# Tuning a minibinder for a LysR family regulator

The target is a LysR family transcriptional regulator from Frigidibacter mobilis.

Target sequence: MDNDLDLSAVRAFRSVAREGSFSNASRVLRVPKSTISKRVRDLEDRLGVRLIERTTRQLRLTAEGEVLVARADRLLSEAEDIRRALSDSGSARAGICASRCRRSSGSW

Starting binder sequence: PMKEKIAALKKEIRELLAELDKRSDEAKFKAAFKKVGIDEKGFQWNKYKNFVQDFLDEDEDDEEYARNLEELLSILEEIKEAIQ

Folding the sequences together gives this model.
Amino acid sequence: MDNDLDLSAVRAFRSVAREGSFSNASRVLRVPKSTISKRVRDLEDRLGVRLIERTTRQLRLTAEGEVLVARADRLLSEAEDIRRALSDSGSARAGICASRCRRSSGSW
Amino acid sequence: PMKEKIAALKKEIRELLAELDKRSDEAKFKAAFKKVGIDEKGFQWNKYKNFVQDFLDEDEDDEEYARNLEELLSILEEIKEAIQ
Repeated sequence: MDNDLDLSAVRAFRSVAREGSFSNASRVLRVPKSTISKRVRDLEDRLGVRLIERTTRQLRLTAEGEVLVARADRLLSEAEDIRRALSDSGSARAGICASRCRRSSGSW
Repeated sequence: PMKEKIAALKKEIRELLAELDKRSDEAKFKAAFKKVGIDEKGFQWNKYKNFVQDFLDEDEDDEEYARNLEELLSILEEIKEAIQ
């Protein structure tokens, strides 16, 4: 059904891991705590693993959670780079426009 | 019943949080965190308080959760002792 890795959920998880609580992550991301909690829970369900251990001293990651957080910066940076490249790529938009214009048809 | 025990534990923890929140000595909190085995990197009292409040907001009513609340209360009492 839905096999995609949800980037907003990865961002929520990374923030929870960095900030030590769902409430702290909520303040940093300016996203409601319940939304962050749901995103992390949905991410765990989709991956079939637990990412966060229930502990009384402080928030701790499972081994799987540590793998994900170690990769999350790179993943999220790449996603942002893709967005930036597509938004900043006036040549790609100019190329699309050129391929639809008569001058572009001249390059047949 | 377990629900009443959990409610009483949450109330006690909230009262202790309010008492600790009246303190303003971050250096004493930092030392207390080290003593109780909390990784104090990036943690201030306010951030730790928010972690505790999140734990209290869980909608659980089983024996394991009650046991965890008892442990959390013990940790907070150790912090209170350490900052006195």

All structures and changes in binding described here come from computational prediction, not from observation.

## The binder's third and fourth helices

Q: Where does the binder variant K47->Y/D54->E/E60->R stand relative to the starting design, the initial running best?

A: Far behind in predicted binding, with no reliable placement on the target. The original binder residues all form salt bridges: K47 with target E19, D54 with K33, and E60 with R54. D54 also hydrogen-bonds to target F22 and S23. Removing one charge, lengthening another side chain and reversing a charge could each be harmful, and this trial cannot separate them.

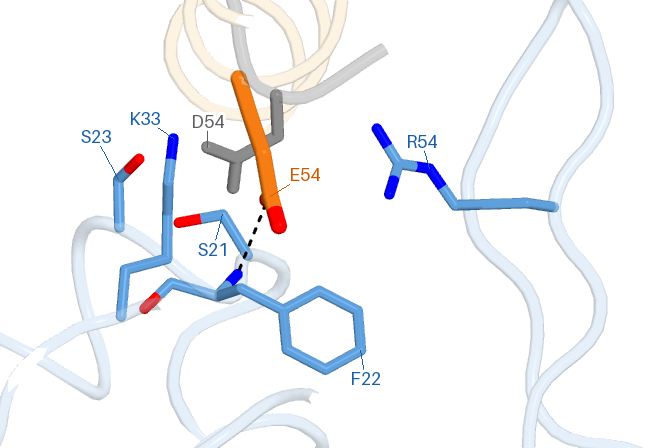
D54->E beside target S21, F22, S23, K33 and R54, with the old side chain gray, the new one orange and target residues blue. These views use one predicted model apiece and draw its polar contacts as dashes; the text goes by what most predictions agree on, which may be fewer bonds.

Q: Does E71->T outperform the running best?

A: No, it is predicted to underperform, and its pose is uncertain. Binder E71, in helix 4, rests against target T56 and hydrogen-bonds to it. Threonine can also form hydrogen bonds but is probably too short to supply this one.

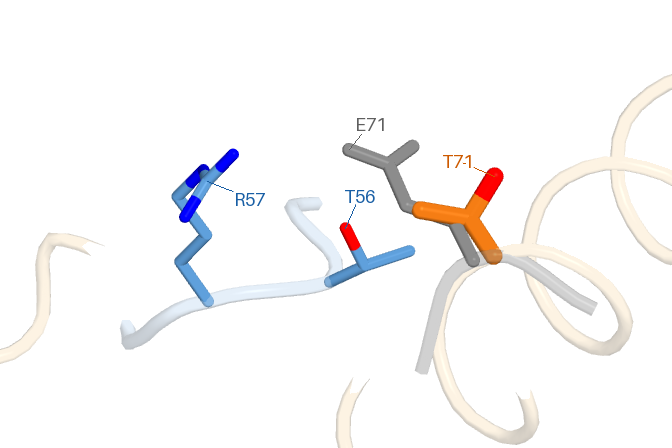
E71->T with target T56 and R57.

Q: Consider Y65->H. Does it raise, lower or preserve binding?

A: It raises predicted binding greatly and joins the running best. Binder Y65, in helix 4, only grazes target R54, and histidine makes no lasting contact, so local contacts do not explain the gain. Elsewhere, binder N50, F51 and D54 gain packing with target N24, R54 and F22 respectively, while D39 and Y48 lose hydrogen bonds. The smaller ring may let the binder settle differently.

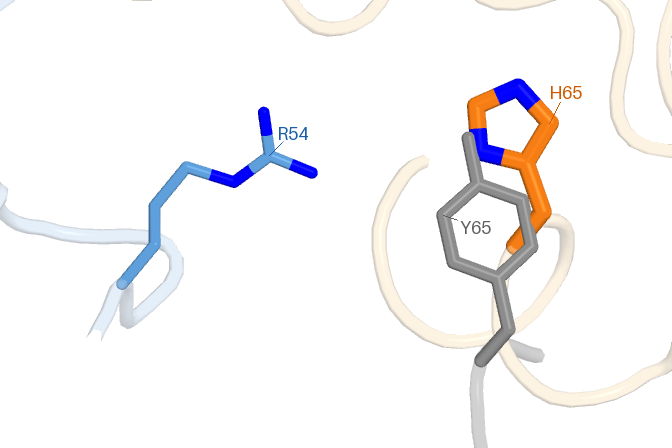
Y65->H near target R54.

## Facing target E19, N24 and R57

Q: Where does I38->V/K47->R/N50->G stand against the running best?

A: Ahead in predicted binding, and all three mutations are carried forward. Binder R47 keeps the salt bridge to target E19, packs against that residue and hydrogen-bonds to the backbone of R18, plausibly because arginine offers more donors than lysine. V38 loosens the contact with target R57, and G50 gives up asparagine's contacts with S23 and N24. Binder D39 gains a backbone hydrogen bond to R57. No single mutation can be credited.

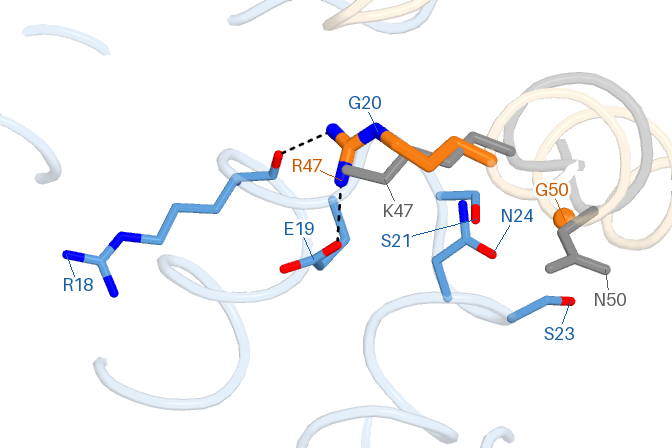
K47->R and N50->G with target R18, E19, G20, S21, S23 and N24.

Q: Does D39->Y/F51->M/E71->R outperform the running best?

A: No, it is predicted to fall far short. Binder Y39 loses the backbone bond to target R57. F51 lies across target R54 and T56 through L59, whereas methionine retains only T56, R57 and Q58. R71 still touches T56 but lacks the hydrogen bond, and it brings positive charge to an arginine-rich part of the target. These losses may add up.

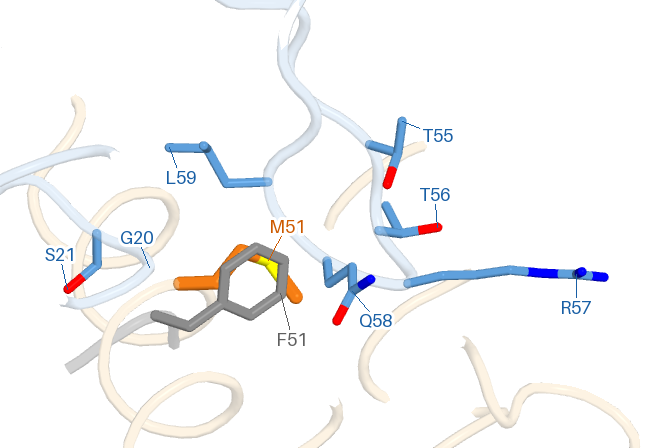
F51->M with target G20, S21 and T55 through L59.

Q: Consider R47->A/D57->E/E71->I. Is binding raised, lowered or preserved?

A: It is sharply lowered in the prediction. Binder A47 cannot replace arginine's bonds to target R18 and E19, and I71 touches target T56 without a hydrogen bond. Binder E57 keeps the salt bridge to target K33, which makes the lost polar contacts at 47 and 71 the likelier causes.

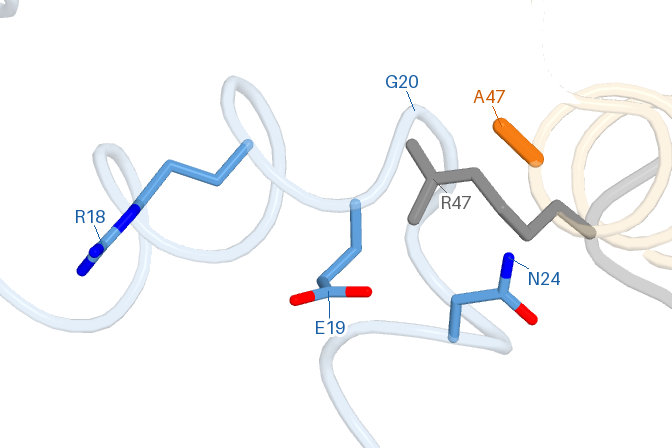
R47->A with target R18, E19, G20 and N24.

Q: How does V38->Y/R47->G/L72->A compare with the running best?

A: It is far behind in modelled binding, with no dependable pose. Binder V38 and L72 have only faint contact with target R57 and T56, whereas R47 is well engaged with R18 and E19. Glycine removes that side chain and may weaken helix 3, though the bulkier Y38 and smaller A72 could also contribute.

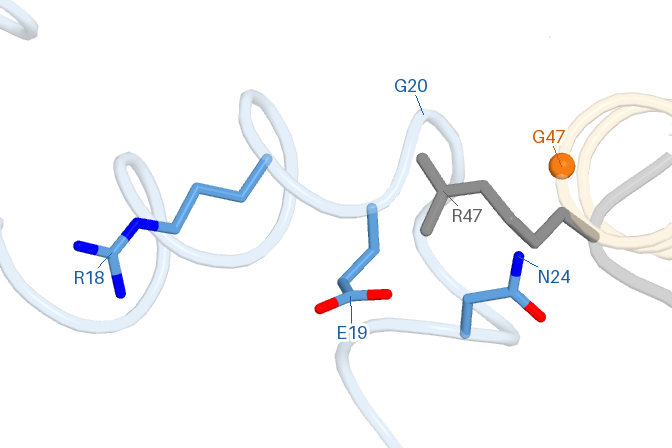
R47->G with target R18, E19, G20 and N24.

## Around target T56 and R57

Q: Does I75->E outperform the running best?

A: No, predicted binding is much weaker, and the complex cannot be modelled with confidence. Binder I75, in helix 4, packs against target T56 and R57. An acid might seem a natural partner for arginine, but this position appears to need a nonpolar surface, and partly burying a charge is costly.

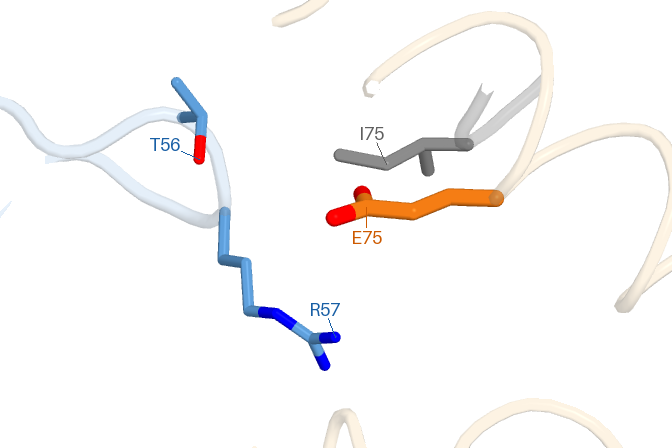
I75->E with target T56 and R57.

Q: Consider D39->S/F55->L/I75->L. Does it raise, lower or preserve binding?

A: It lowers predicted binding. Binder S39 loses the backbone bond to target R57. L55 gives up phenylalanine's packing on target R54 and T56, while L75 keeps R57 but leaves T56. Binder Y48 gains contacts with R57, apparently too little to compensate. Both leucines are hydrophobic, so shape may matter as well.

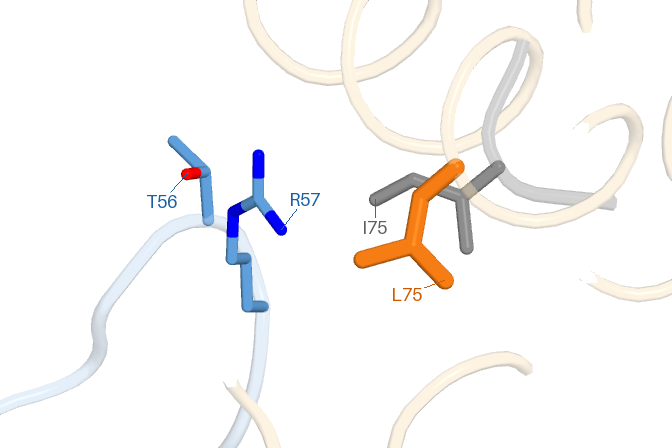
I75->L with target T56 and R57.

Q: Where does V36->Q/F51->N/I75->M stand relative to the running best?

A: Far behind in the prediction, with no trustworthy pose. Binder V36 bonds to target R57 through its backbone, which glutamine could in principle still do. Replacing F51 with a small polar residue removes a broad nonpolar contact with target R54 and T56 through L59. That is a likely cause, but M75 also alters a side chain lying against T56 and R57.

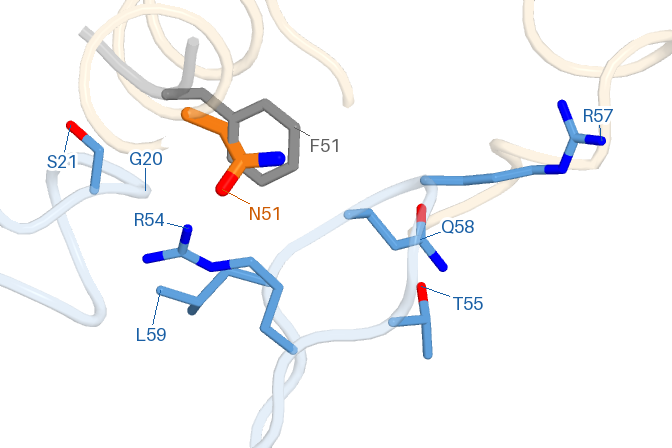
F51->N with target G20, S21, R54, T55, R57, Q58 and L59.

Q: Does N68->K outperform the running best?

A: No, predicted performance is about on par, and N68 stays. Both binder side chains pack against target T56, but lysine also places a positive charge near target R54. Binder L72 gains contact with T56 as I75 loses it, and R47 loses its salt bridge to E19. Position 68 seems to tolerate the change without profiting from it.

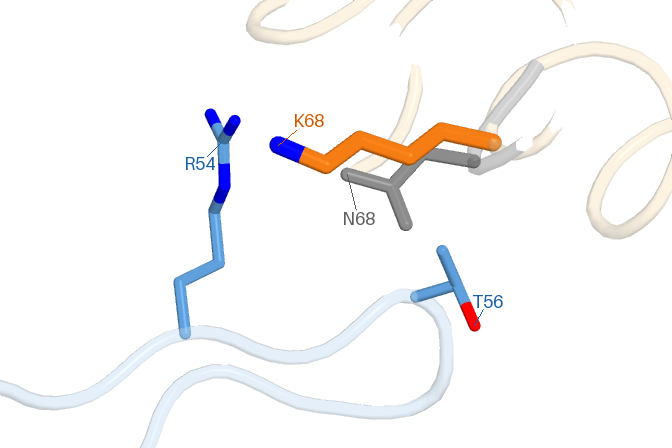
N68->K with target R54 and T56.

## The binder's loops and their neighbours

Q: Consider E40->M/N46->G/E58->N. Is binding raised, lowered or preserved?

A: It is lowered, according to the prediction. Binder position 40 makes no lasting contact in either form, and 46 only brushes target N24. The clearest direct loss is the salt bridge from binder E58 to target R54, which neutral asparagine cannot form, although binder D54 picks one up instead. Binder R47 also loses its bond to target R18, so the cost may be shared.

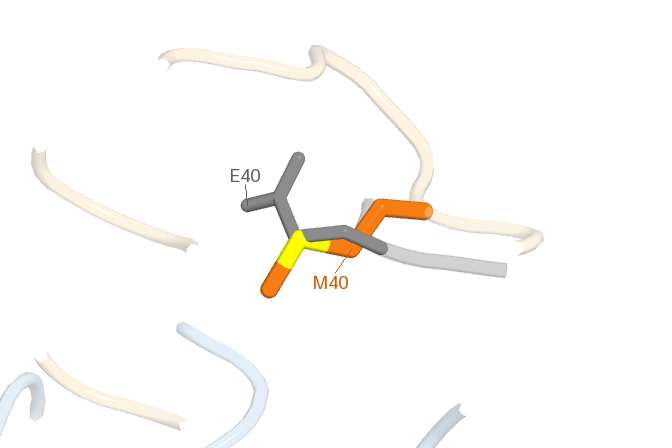
E40->M, with no target residue close enough to be drawn.

Q: Where does E40->L/K41->R/F55->I stand against the running best?

A: Far behind in computed binding. Binder L40 and R41 only skim the target. I55 loses phenylalanine's packing on target T56 and scarcely reaches R54, and binder R47 loses its salt bridge to E19. Together with the earlier leucine, this suggests that position 55 needs the ring's reach, though neither mutation is tested alone.

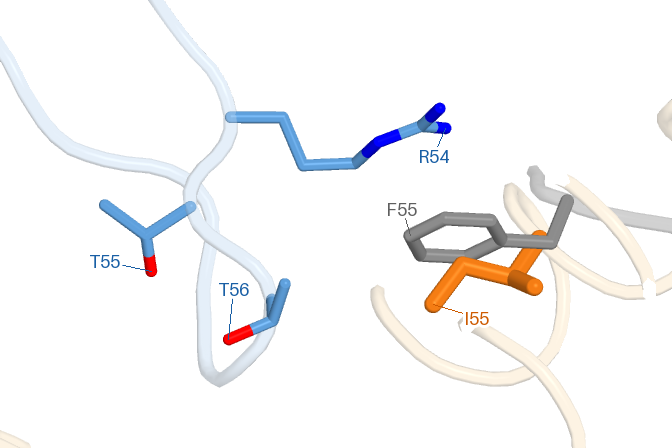
F55->I with target R54, T55 and T56.

Q: Does D61->N outperform the running best?

A: No, the two are predicted to be about level, and D61 is kept. This binder loop position has no persistent target contact before or after, which probably explains why removing its charge matters so little.

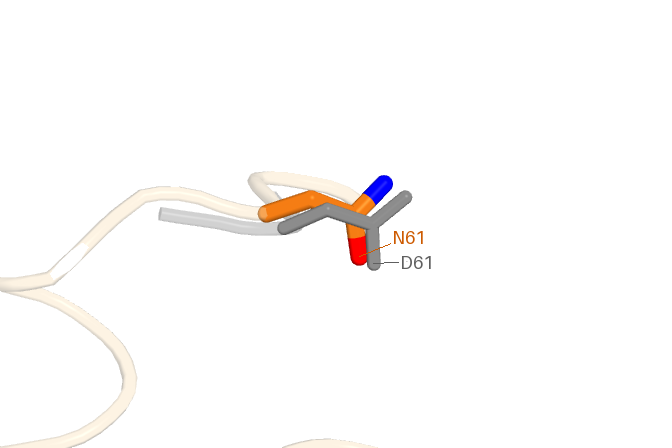
D61->N, with no target residue near enough to show.

Q: Consider G37->W. Does it raise, lower or preserve binding?

A: It lowers predicted binding. Binder G37 hardly meets target R57, whereas tryptophan packs against both R57 and Q58. However, binder D39 loses its backbone bond to R57, and R47 its salt bridge to E19. The large ring may gain local contact by disturbing the loop or shifting the whole binder.

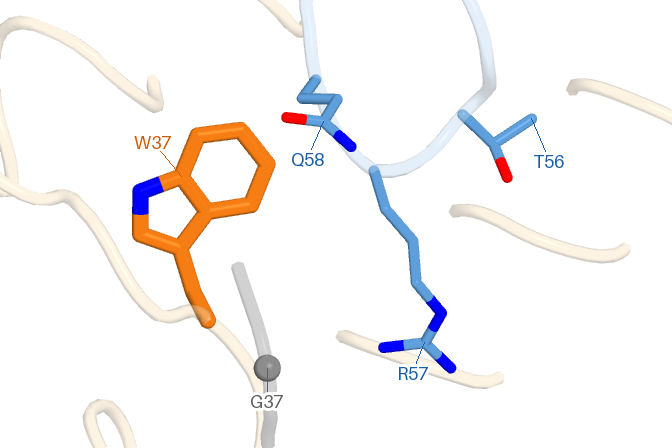
G37->W with target T56, R57 and Q58.

## Along the binder's third helix

Q: Where does R47->F stand relative to the running best?

A: Behind in predicted binding. Binder F47 keeps the backbone hydrogen bond to target N24 but loses the bond to R18 and both the packing and salt bridge with E19. As this mutation comes alone, it supports the inference that position 47 needs a long, positive hydrogen-bond donor and that bulk is no substitute.

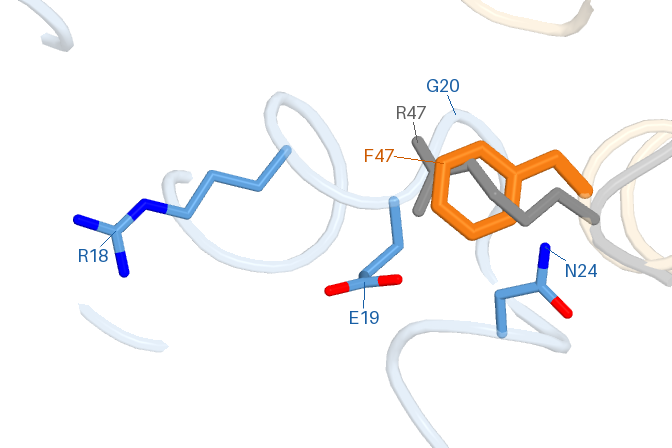
R47->F with target R18, E19, G20 and N24.

Q: Does F51->G/Q53->M/L72->Y outperform the running best?

A: No, it is predicted to do far worse, and its placement is unreliable. Glycine removes binder F51's packing against the target's R54 to L59 segment and is a poor helix former. Binder Q53 rests on target S23 and L72 lies near T56, so changes there may add to the damage.

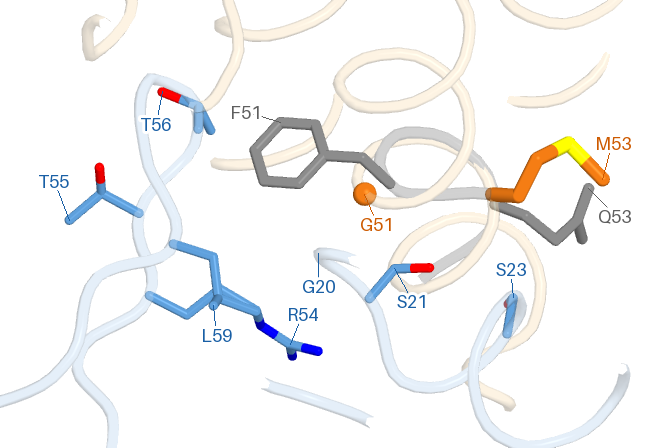
F51->G and Q53->M with target G20, S21, S23, R54, T55, T56 and L59.

Q: Consider F51->D. Is binding raised, lowered or preserved?

A: It is greatly lowered in the prediction, with no convincing pose. This trial isolates binder position 51. Despite target R54 and R57 nearby, a short acid cannot stand in for the ring, presumably because it loses nonpolar packing and puts a charge in a sheltered site.

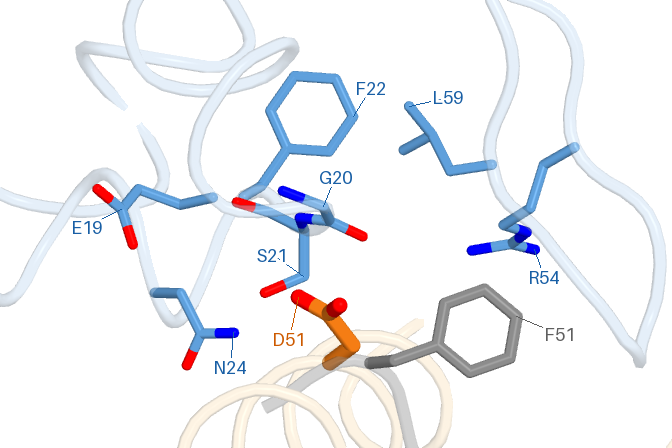
F51->D laid onto the earlier design's pose, with target E19, G20, S21, F22, N24, R54 and L59.

Q: Where does N46->S/F51->L/Q53->E stand against the running best?

A: Ahead in predicted binding, and all three mutations are kept. Binder S46 gains a backbone hydrogen bond to target N24, and E53 trades packing on S23 for a salt bridge with R27. L51 covers less than phenylalanine but still packs on target R54, R57 and Q58. Binder Y48 and F55 gain contacts along target T55 to R57, while R47 loses its salt bridge to E19. Leucine is evidently tolerated here, but its share of the gain is unknown.

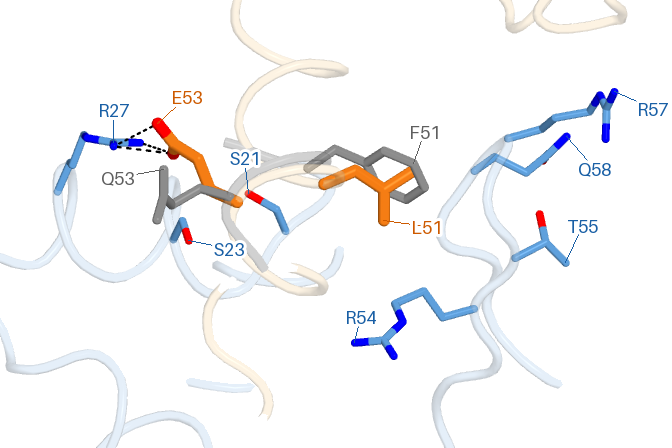
F51->L and Q53->E with target S21, S23, R27, R54, T55, R57 and Q58.

## What the target wants from a binder

The overall best design carries I38->V/N46->S/K47->R/N50->G/F51->L/Q53->E/Y65->H. It is predicted to bind far better than the starting design, with a confidently modelled interface.

Final binder sequence: PMKEKIAALKKEIRELLAELDKRSDEAKFKAAFKKVGVDEKGFQWSRYKGLVEDFLDEDEDDEEHARNLEELLSILEEIKEAIQ

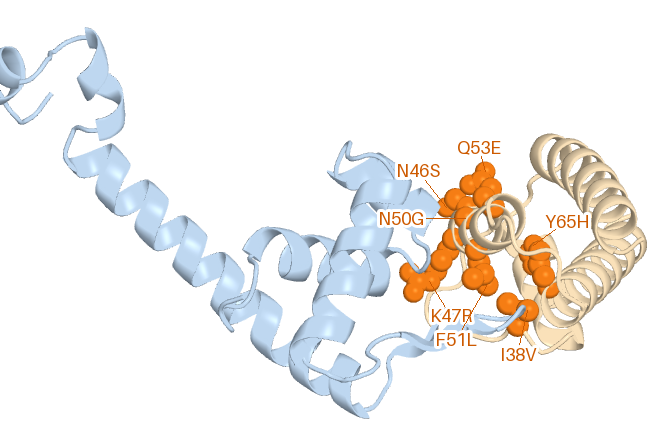
The whole final complex, with the target pale blue, the binder pale orange and side chains that differ from the start as orange spheres.

The predictions favor nonpolar packing against the target's R54 to Q58 segment: leucine or phenylalanine at binder position 51, phenylalanine at 55 and isoleucine at 75. Beside these, they favor a glutamate at 71 that can hydrogen-bond to target T56. Histidine is preferred to tyrosine at 65, although it makes no lasting target contact.

Along the rest of the interface, they favor a long basic residue at binder position 47, facing target R18 and E19, and acids facing the target's positive charges. Binder E53 pairs with R27, D54 and D57 with K33, and E58 with R54, while D54 also hydrogen-bonds to F22 and S23. Support for these acids comes from modelled contacts and combined mutations, so it is less direct.

The predictions disfavor acids at binder positions 51 and 75, even with target arginines close by, as well as shortening 71, removing the basic side chain at 47 and placing tryptophan at 37.